Scientist: The target is dihydrofolate reductase from Geodermatophilaceae: MTVGLIWAQAHGGVIGAEGGLPWHLPEDLALFRRLTTGSTVVMGRRTWESLPERFRPLPGRHNVVLTTDRGWSADGARSAHSVEQVLAEHESFWVIGGGAVYAAFLPHADRLVVTDVDADYPGDTWAPDLDGWTRSSRAPTEGWSVSGSAGLRYAVSEYVRPGRDPAVSQGSVDSTS

The starting minibinder is: MTAEELLKEILKMLERVEVNGEELTDEDLEKLDKLMGEFQKKVFDNGIDKRDFYAVNKFVRAIYLSRPDNQ

The two are predicted to dock like this:
């Protein structure tokens, strides 16, 4: 079983504003697509609804929507009603938002991929606290990459849990670093 | 370009996808990225109403995330 969380955040851990992102960072969108295509993606209902209808489901991915509304359904999505249900039904997946769903899956995660945007933006949704996580890599190692779009500075970090036996914490062989 | 002019150009490209069902080329995406980057700077650096940026950015993100790997 491999549970990954993936997000981008600005200063102060901002991950969203009014159902979307306050920045355009095509390099991060390419990373997201590369990492999640061919996988199961797990999201909250608000994140599903933030996609324009014609772009639901995200193609090339098995879309799972976590919601307490047992009557909810949508073409192209499998519903789930608890974290435990998702963990029972899916061996490997990426959690793709929103903030409450990240917080709910963080205790079960093996891997975090976090893009830091070196800018201030207003927001209404925030990343979970990463106390107890160890940054295992950062690209670039120091400083910032510069987006070709508008010069936005960013860096991509991967996090793992400290003190875990890699064989135990990664339950399957598909955990990579 | 002004924020209004940038928005109009972005909307023209989105209309090609939404109305005409076009698949944007790599060159189209390069142009869209530059327009979005300039629009983002005008909106957030100059304190202009962010709602237009949020609206187009949702659509732009969906276009980008829905591309096949080799297109």
């Amino acid at each position: 079983m491999t549970v990954g969380l993936i997000w981008a955040q600005a200063h102060g851990g901002v991950i969203g504003a009014e159902g979307g992102l306050p920045w355009h960072l095509p390099e991060d969108l390419a990373l997201f697509r590369r990492l999640t295509t061919g996988s199961t993606v797990v999201m909250g209902r608000r994140t599903w609804e933030s996609l324009p209808e014609r772009f639901r489901p995200l193609p090339g991915r098995h879309n799972v929507v976590l919601t307490t509304d047992r009557g909810w359904s949508a073409d192209g999505a499998r519903s789930a009603h608890s974290v435990e249900q998702v963990l029972a039904e899916h061996e490997s997946f990426w959690v793709i938002g929103g903030g409450a769903v990240y917080a709910a899956f963080l205790p079960h995660a093996d891997r975090l991929v976090v893009t830091d945007v070196d800018a201030d933006y207003p927001g209404d949704t925030w990343a979970p606290d990463l106390d107890g996580w160890t940054r295992s890599s950062r690209a670039p190692t120091e400083g910032w990459s510069v987006s070709g779009s508008a010069g936005l500075r960013y860096a991509v970090s991967e996090y793992v849990r400290p003190g875990r036996d890699p064989a135990v914490s990664q339950g399957s062989v598909d955990s990579t670093s | 370009m002004t924020a209004e002019e940038l928005l109009k150009e972005i909307l023209k490209m989105l209309e090609r996808v939404e109305v005409n069902g076009e698949e944007l080329t790599d060159e189209d995406l390069e142009k869209l990225d530059k327009l979005m980057g300039e629009f983002q700077k005008k909106v957030f650096d100059n304190g202009i109403d962010k709602r237009d940026f949020y609206a187009v950015n949702k659509f732009v993100r969906a276009i980008y995330l829905s591309r096949p790997d080799n297109q």

All structures and binding effects here are computed predictions, not laboratory measurements.

What does D33S/A62M/I63L do? Binder D33 hydrogen-bonds to the target's H24 and S149 and touches P26. In binder helix 3, A62 sits against target P52 and F55, and I63 against F55.

Colleague: It is predicted to bind more weakly. S33 keeps only the H24 bond. M62 additionally reaches target L51, and L63 still meets F55, but binder K58 loses its hydrogen bond to the target's E18 backbone. The bulkier methionine may shift the helix, though the trimmed aspartate could matter too.

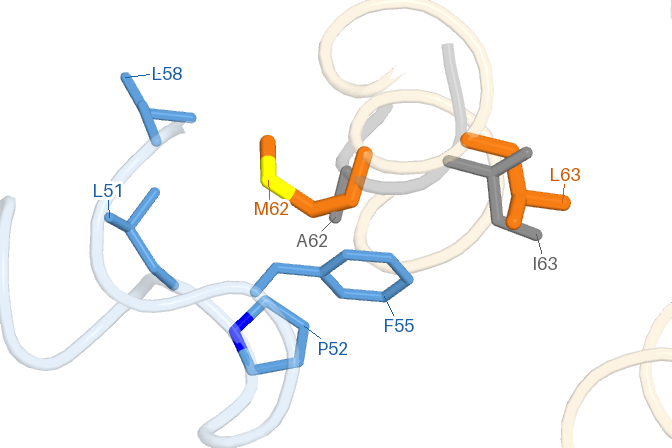
A62M and I63L near target L51, P52 and F55, with old side chains gray, new ones orange and target residues blue. Here and below, any dashes link polar atoms that lie close in one sampled model; the discussion ignores those that don't recur across predictions.

Scientist: And E18Q/D33N/K41W/L65V, again from the starting design? Binder E18 forms a salt bridge with target R54, D33 binds H24, K41 grazes A150, and L65 lies against F32 and L58.

Colleague: This mutant is inferior by the score. Neutral Q18 loses the salt bridge, N33 keeps the H24 bond, W41 bonds to the target's A150 backbone, and V65 trades target L58 for L29. Binder K58 again loses its hydrogen bond, a possible shared cause.

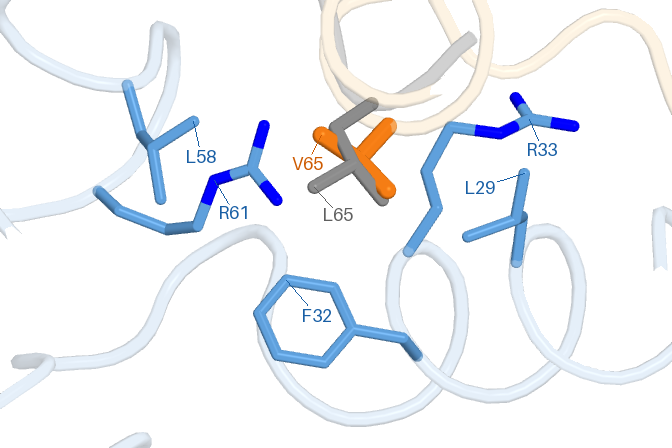
L65V among target L29, F32 and L58.

Scientist: What about E18Y/L65N/D69H? Besides those contacts of E18 and L65, binder D69 skims target R33 and T37.

Colleague: Predicted binding weakens. Y18 spreads over target P52, R54 and F55, and H69 meets R34 and T37. N65 retains F32 but leaves L58, and the binder K58 bond goes again. A polar amide probably suits the hydrophobic patch around position 65 poorly.

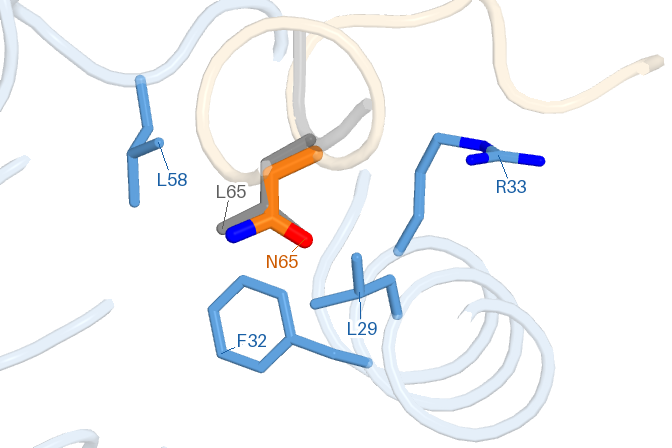
L65N beside target L29, F32 and L58.

Scientist: Next is E18S/K50M/F53L/A62R. Binder E18 pairs with target R54, while K50 touches P122, F53 covers P22 and W23, and A62 faces P52 and F55.

Colleague: It is far inferior by the score, and no reliable bound arrangement emerges. Putting a long, charged arginine in alanine's small hydrophobic spot is a plausible cause, as is removing the aromatic ring at 53.

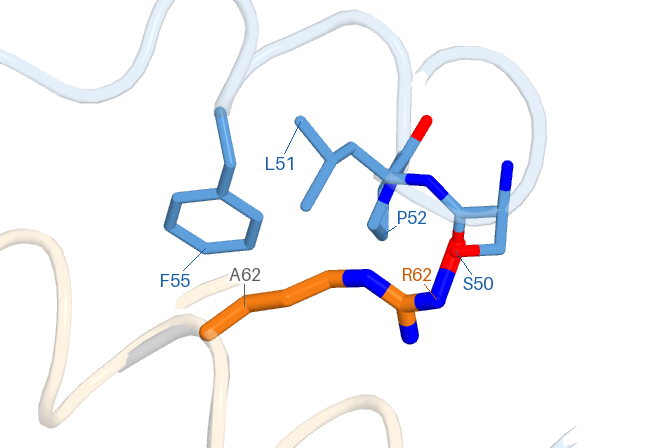
A62R near target L51, P52 and F55.

Scientist: How does M36Q/Q40N/K58Y/P68Q fare? Binder M36 rests on target H24, and Q40 touches W23 and bonds to the H24 backbone. K58 lies along G19 and G20, bonding to E18, and P68's backbone bonds to R33.

Colleague: It is predicted to bind much more weakly, and its placement is too uncertain to read contacts. Shorter asparagine might not reach the backbone, and tyrosine might crowd the target's glycine loop.

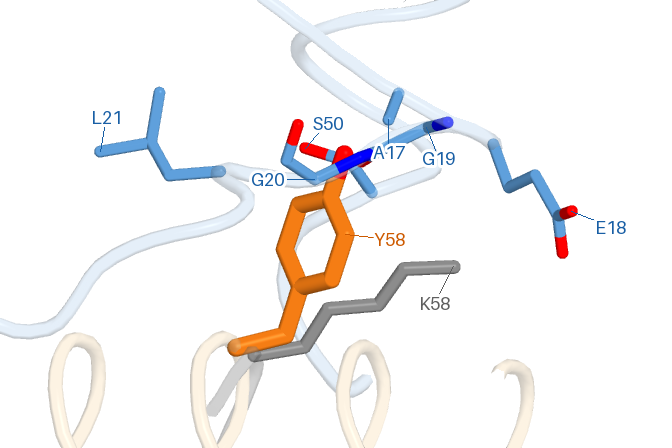
K58Y, laid onto the earlier design's pose, beside target E18, G19 and G20.

Scientist: What happens with E18V/Y64E/L65I? Binder E18 has its bridge to target R54, Y64 leans on P26 and L29, and L65 on F32 and L58.

Colleague: This one is predicted to bind more tightly and becomes the current lead. I65 touches target L29, F32 and L58 together. E64 keeps L29 and gains a backbone hydrogen bond to target R33, which also forms a salt bridge with binder D69. V18 only brushes R54, so the original bridge is dispensable here. Fuller hydrophobic packing and an acid near R33 may both help.

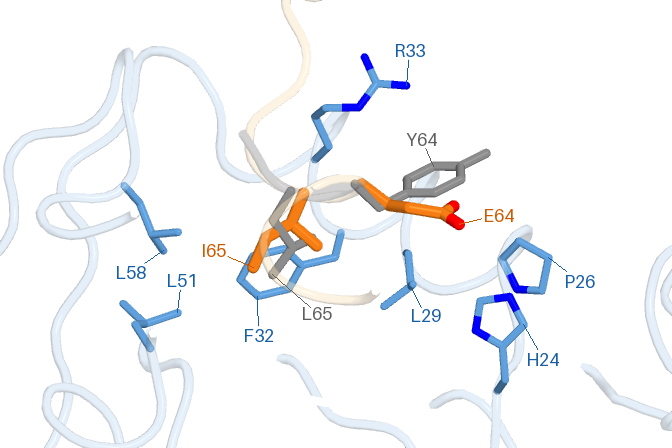
L65I and Y64E among target P26, L29, F32, R33 and L58.

Scientist: From that lead, what about A62G/E64Y/S66G? Binder A62 contacts target P52 and F55, E64 contacts L29 and R33, and S66 contacts P59.

Colleague: The mutations are predicted to weaken binding. Y64 gains target H24 and P26, but both glycines nearly lose touch with the target. Glycine offers no side chain for packing and tends to destabilize helices, which may outweigh the tyrosine's contacts.

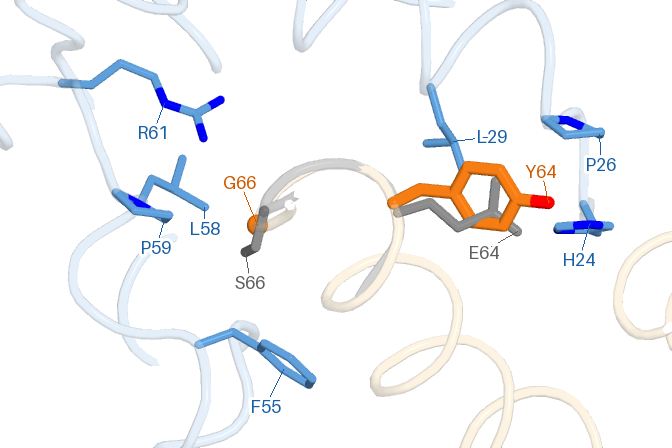
E64Y and S66G near target H24, P26, L29 and P59.

Scientist: And V18W/Y54L/E64M? Binder V18 skims target R54 and F55, Y54 spans A17, E18 and P22, and E64 sits by L29 and R33.

Colleague: By the score, it is inferior to the current lead. W18 covers target P52, R54 and F55, and M64 preserves glutamate's contacts without its charge. L54 loses target A17, so perhaps that loop prefers a broad aromatic ring.

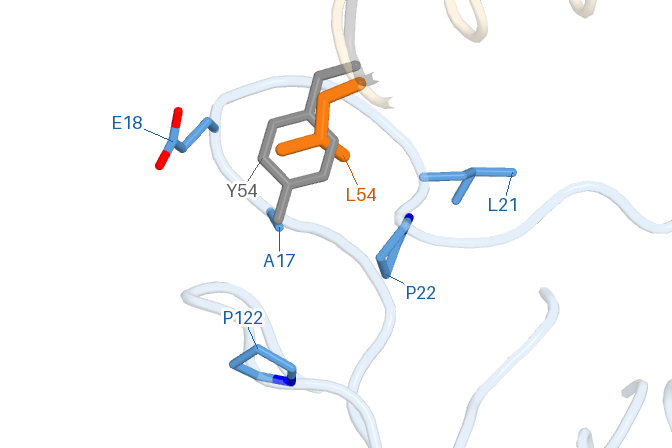
Y54L against target A17, E18 and P22.

Scientist: Then V18L/I63A/R67Q? Binder V18 is at the edge of target R54 and F55, I63 touches F55, and R67 lies against R33, close to a like charge.

Colleague: Weaker binding is predicted. Q67 removes the charge repulsion, L18 meets target R54 and F55, and A63 still reaches F55. Yet binder Q40, K50 and Y54 each lose a contact, so the binder may settle differently. The local contacts don't explain the result.

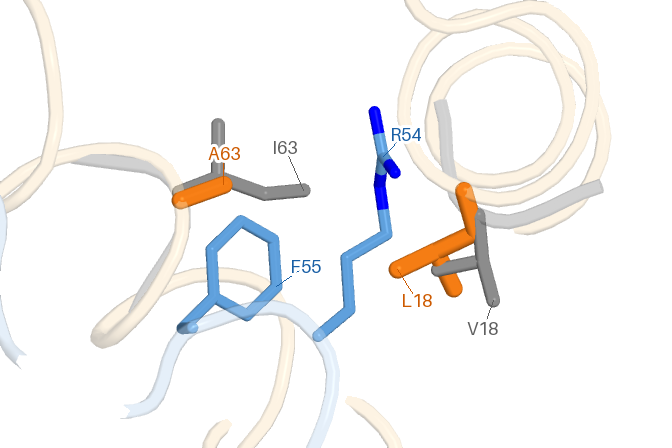
V18L and I63A beside target R54 and F55.

Scientist: What of F44Y/R51K/F59I/S66T? Binder F44 touches target Y121 and P122, R51 has no stable partner, F59 touches P52, and S66 touches P59.

Colleague: These are predicted to strengthen binding, and all four carry forward into the current lead. Y44 keeps target Y121 and adds a hydrogen bond to the P22 backbone, presumably through its hydroxyl. T66, with an extra methyl, meets both F55 and P59. K51 has no steady contact and I59 only slight ones, so Y44 and T66 are the likelier contributors, though neither is isolated.

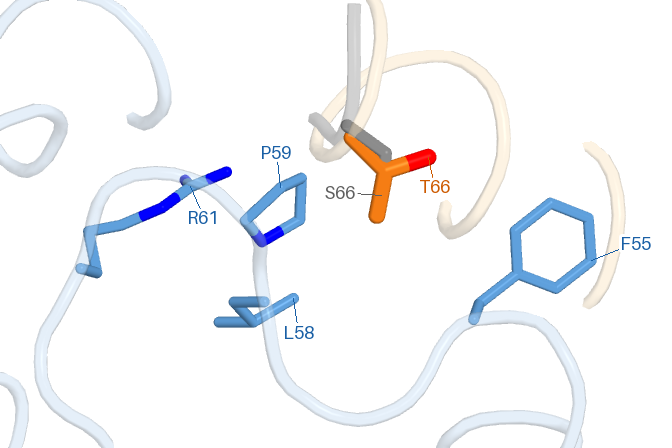
S66T near target F55 and P59.

Scientist: On that background, how is V17I/Y54V/I63T? Binder V17 touches target F55 and makes a backbone bond to R54, Y54 covers A17, E18 and P22, and I63 meets F55.

Colleague: Predicted binding is much weaker. I17 loses the R54 bond, polar T63 scarcely reaches F55, and V54 exchanges all three partners for target G20. Binder K58's hydrogen bond disappears as well. As with leucine, a smaller residue at 54 seems to support this loop poorly.

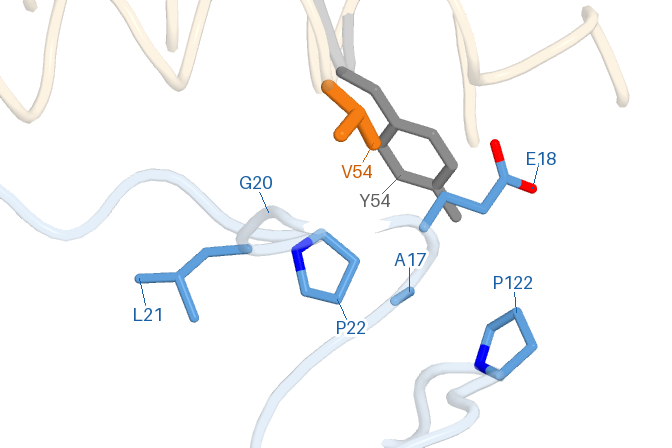
Y54V near target A17, E18, G20 and P22.

Scientist: What does K58E/V60L/I65F give? Binder K58 follows the target's E18 to G20 loop, V60 grazes H24, and I65 fills the L29, F32 and L58 patch.

Colleague: The score is inferior. L60 gains packing on target H24, and F65 keeps isoleucine's partners, but E58 leaves the loop. Glutamate cannot donate lysine's hydrogen bond and may be repelled by target E18, making it the likeliest cause.

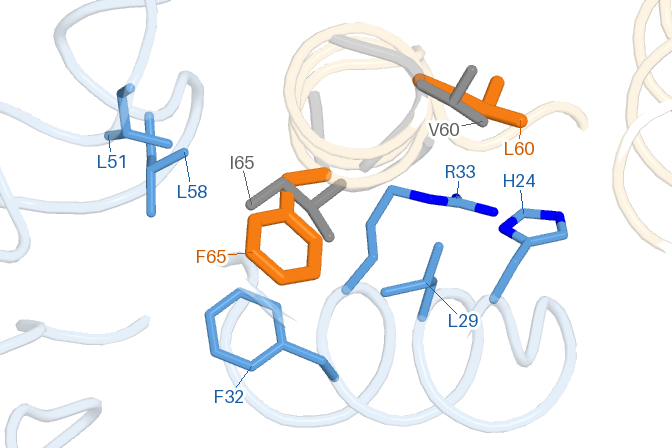
I65F and V60L near target H24, L29, F32 and L58.

Scientist: And V18T/I63V/I65V? Binder V18 now touches target R54 and bonds to it through the backbone, I63 lies on F55, and I65 on L29, F32 and L58.

Colleague: Predicted binding is essentially unchanged, so the current lead stays. T18 loosens from target R54, V63 holds F55, and V65 gives up only L58. Similar beta-branched shapes appear tolerated, which suggests valine at 65 wasn't the main problem in the second mutant.

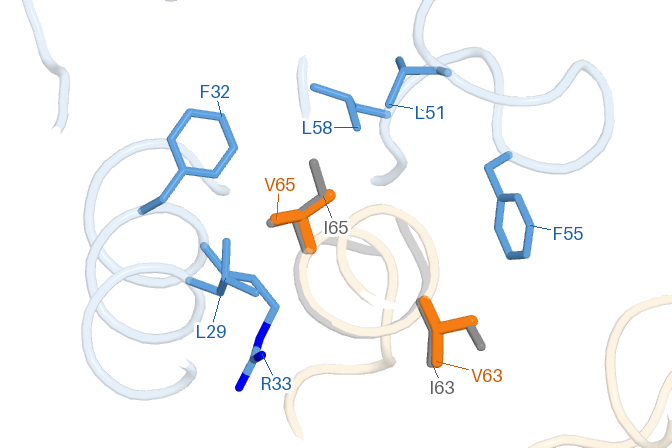
I65V and I63V among target L29, F32, F55 and L58.

Scientist: How about K34D/M36L/R61A? Binder K34 just brushes target S149, M36 rests on H24, and R61 lies across L21 and L29.

Colleague: It is about level by the score and isn't adopted. D34 remains peripheral, L36 keeps target H24, and A61 keeps L29 while losing L21. The binder's arginine apparently adds little, unless the other mutations compensate.

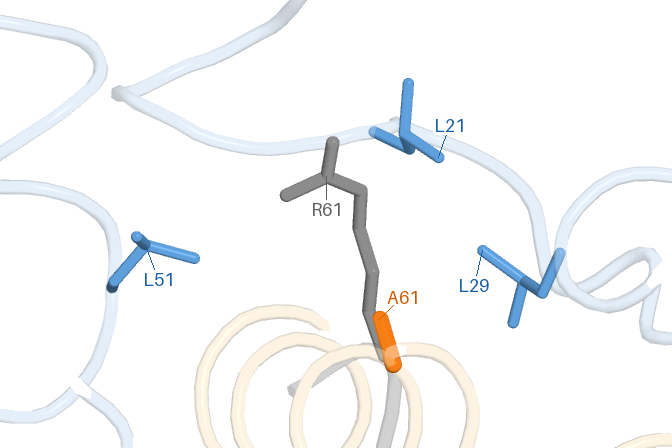
R61A near target L21 and L29.

Scientist: What about Y44F/V60E/T66W/R67Y? Binder Y44 bonds to target P22, V60 skims H24, T66 touches F55 and P59, and R67 rests against R33.

Colleague: This is predicted to weaken binding greatly. F44 lacks the hydroxyl and loses the P22 bond. E60 bonds to target H24 and W66 keeps threonine's partners, while Y67 only grazes the target. Binder K50, F53 and Y54 all shed contacts, suggesting that the lost bond or the bulky rings disturb helix 3.

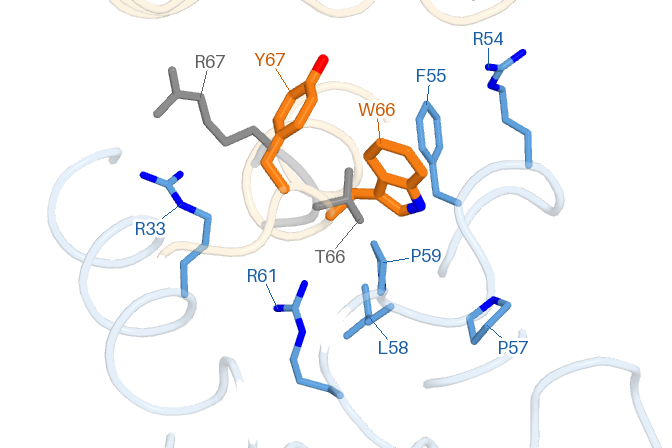
T66W and R67Y near target R33, F55, P59 and R61.

Scientist: And Q40L/V60L/E64K/I65Q? Binder Q40 bonds to the target's H24 backbone, V60 is near H24, E64 meets L29 and R33, and I65 occupies the hydrophobic patch.

Colleague: It is predicted to bind far more weakly, with no trustworthy docked structure. Leucine cannot make Q40's side-chain bond, K64 brings positive charge near target R33, and Q65 puts a polar group among hydrophobic ones. Any of these could contribute.

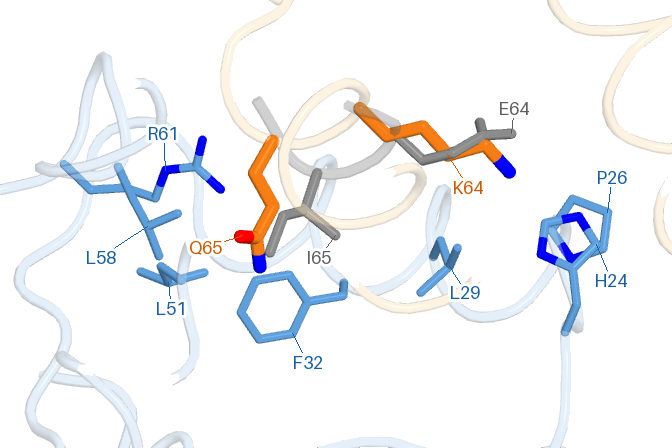
I65Q and E64K, laid onto the earlier design's pose, near target L29, F32 and L58.

Scientist: Which design is best overall?

Colleague: The one carrying E18V/F44Y/R51K/F59I/Y64E/L65I/S66T. It is far superior to the start by the score, with a confidently predicted interface: MTAEELLKEILKMLERVVVNGEELTDEDLEKLDKLMGEFQKKVYDNGIDKKDFYAVNKIVRAIEITRPDNQ

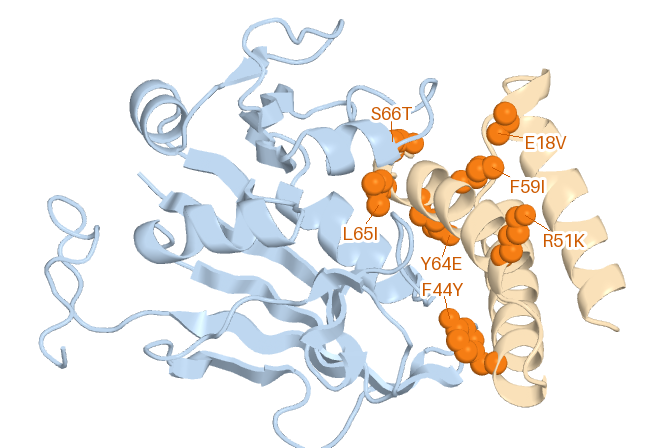
The final complex, with the target pale blue, the binder pale orange and side chains that differ from the start as orange spheres.

Scientist: So what does this target want from a binder?

Colleague: Mutations came in groups, so individual preferences are inferences. The predictions favor a binder whose helix 3 follows the target's A17 to H24 loop, with aromatic F53 and Y54 for packing and N57 and K58 for hydrogen bonds to the backbone. From helix 2, D33, Q40 and Y44 add polar bonds to target H24 and P22.

Further along helix 3, they favor compact side chains: alanine at 62, isoleucine or valine at 63 and threonine at 66 around target F55, and isoleucine or valine at 65 against target L29 and F32. Glutamate at 64 suits the neighborhood of target R33. Binder positions 34, 36 and 61 look more forgiving, and 18 needs no salt bridge.

The predictions argue against shrinking binder Y54, replacing K58, placing glycine or bulky residues at 62 and 66, and putting polar groups at 65. Extra contacts from a large side chain are no guarantee of tighter predicted binding, especially when hydrogen bonds to the target's loop are lost.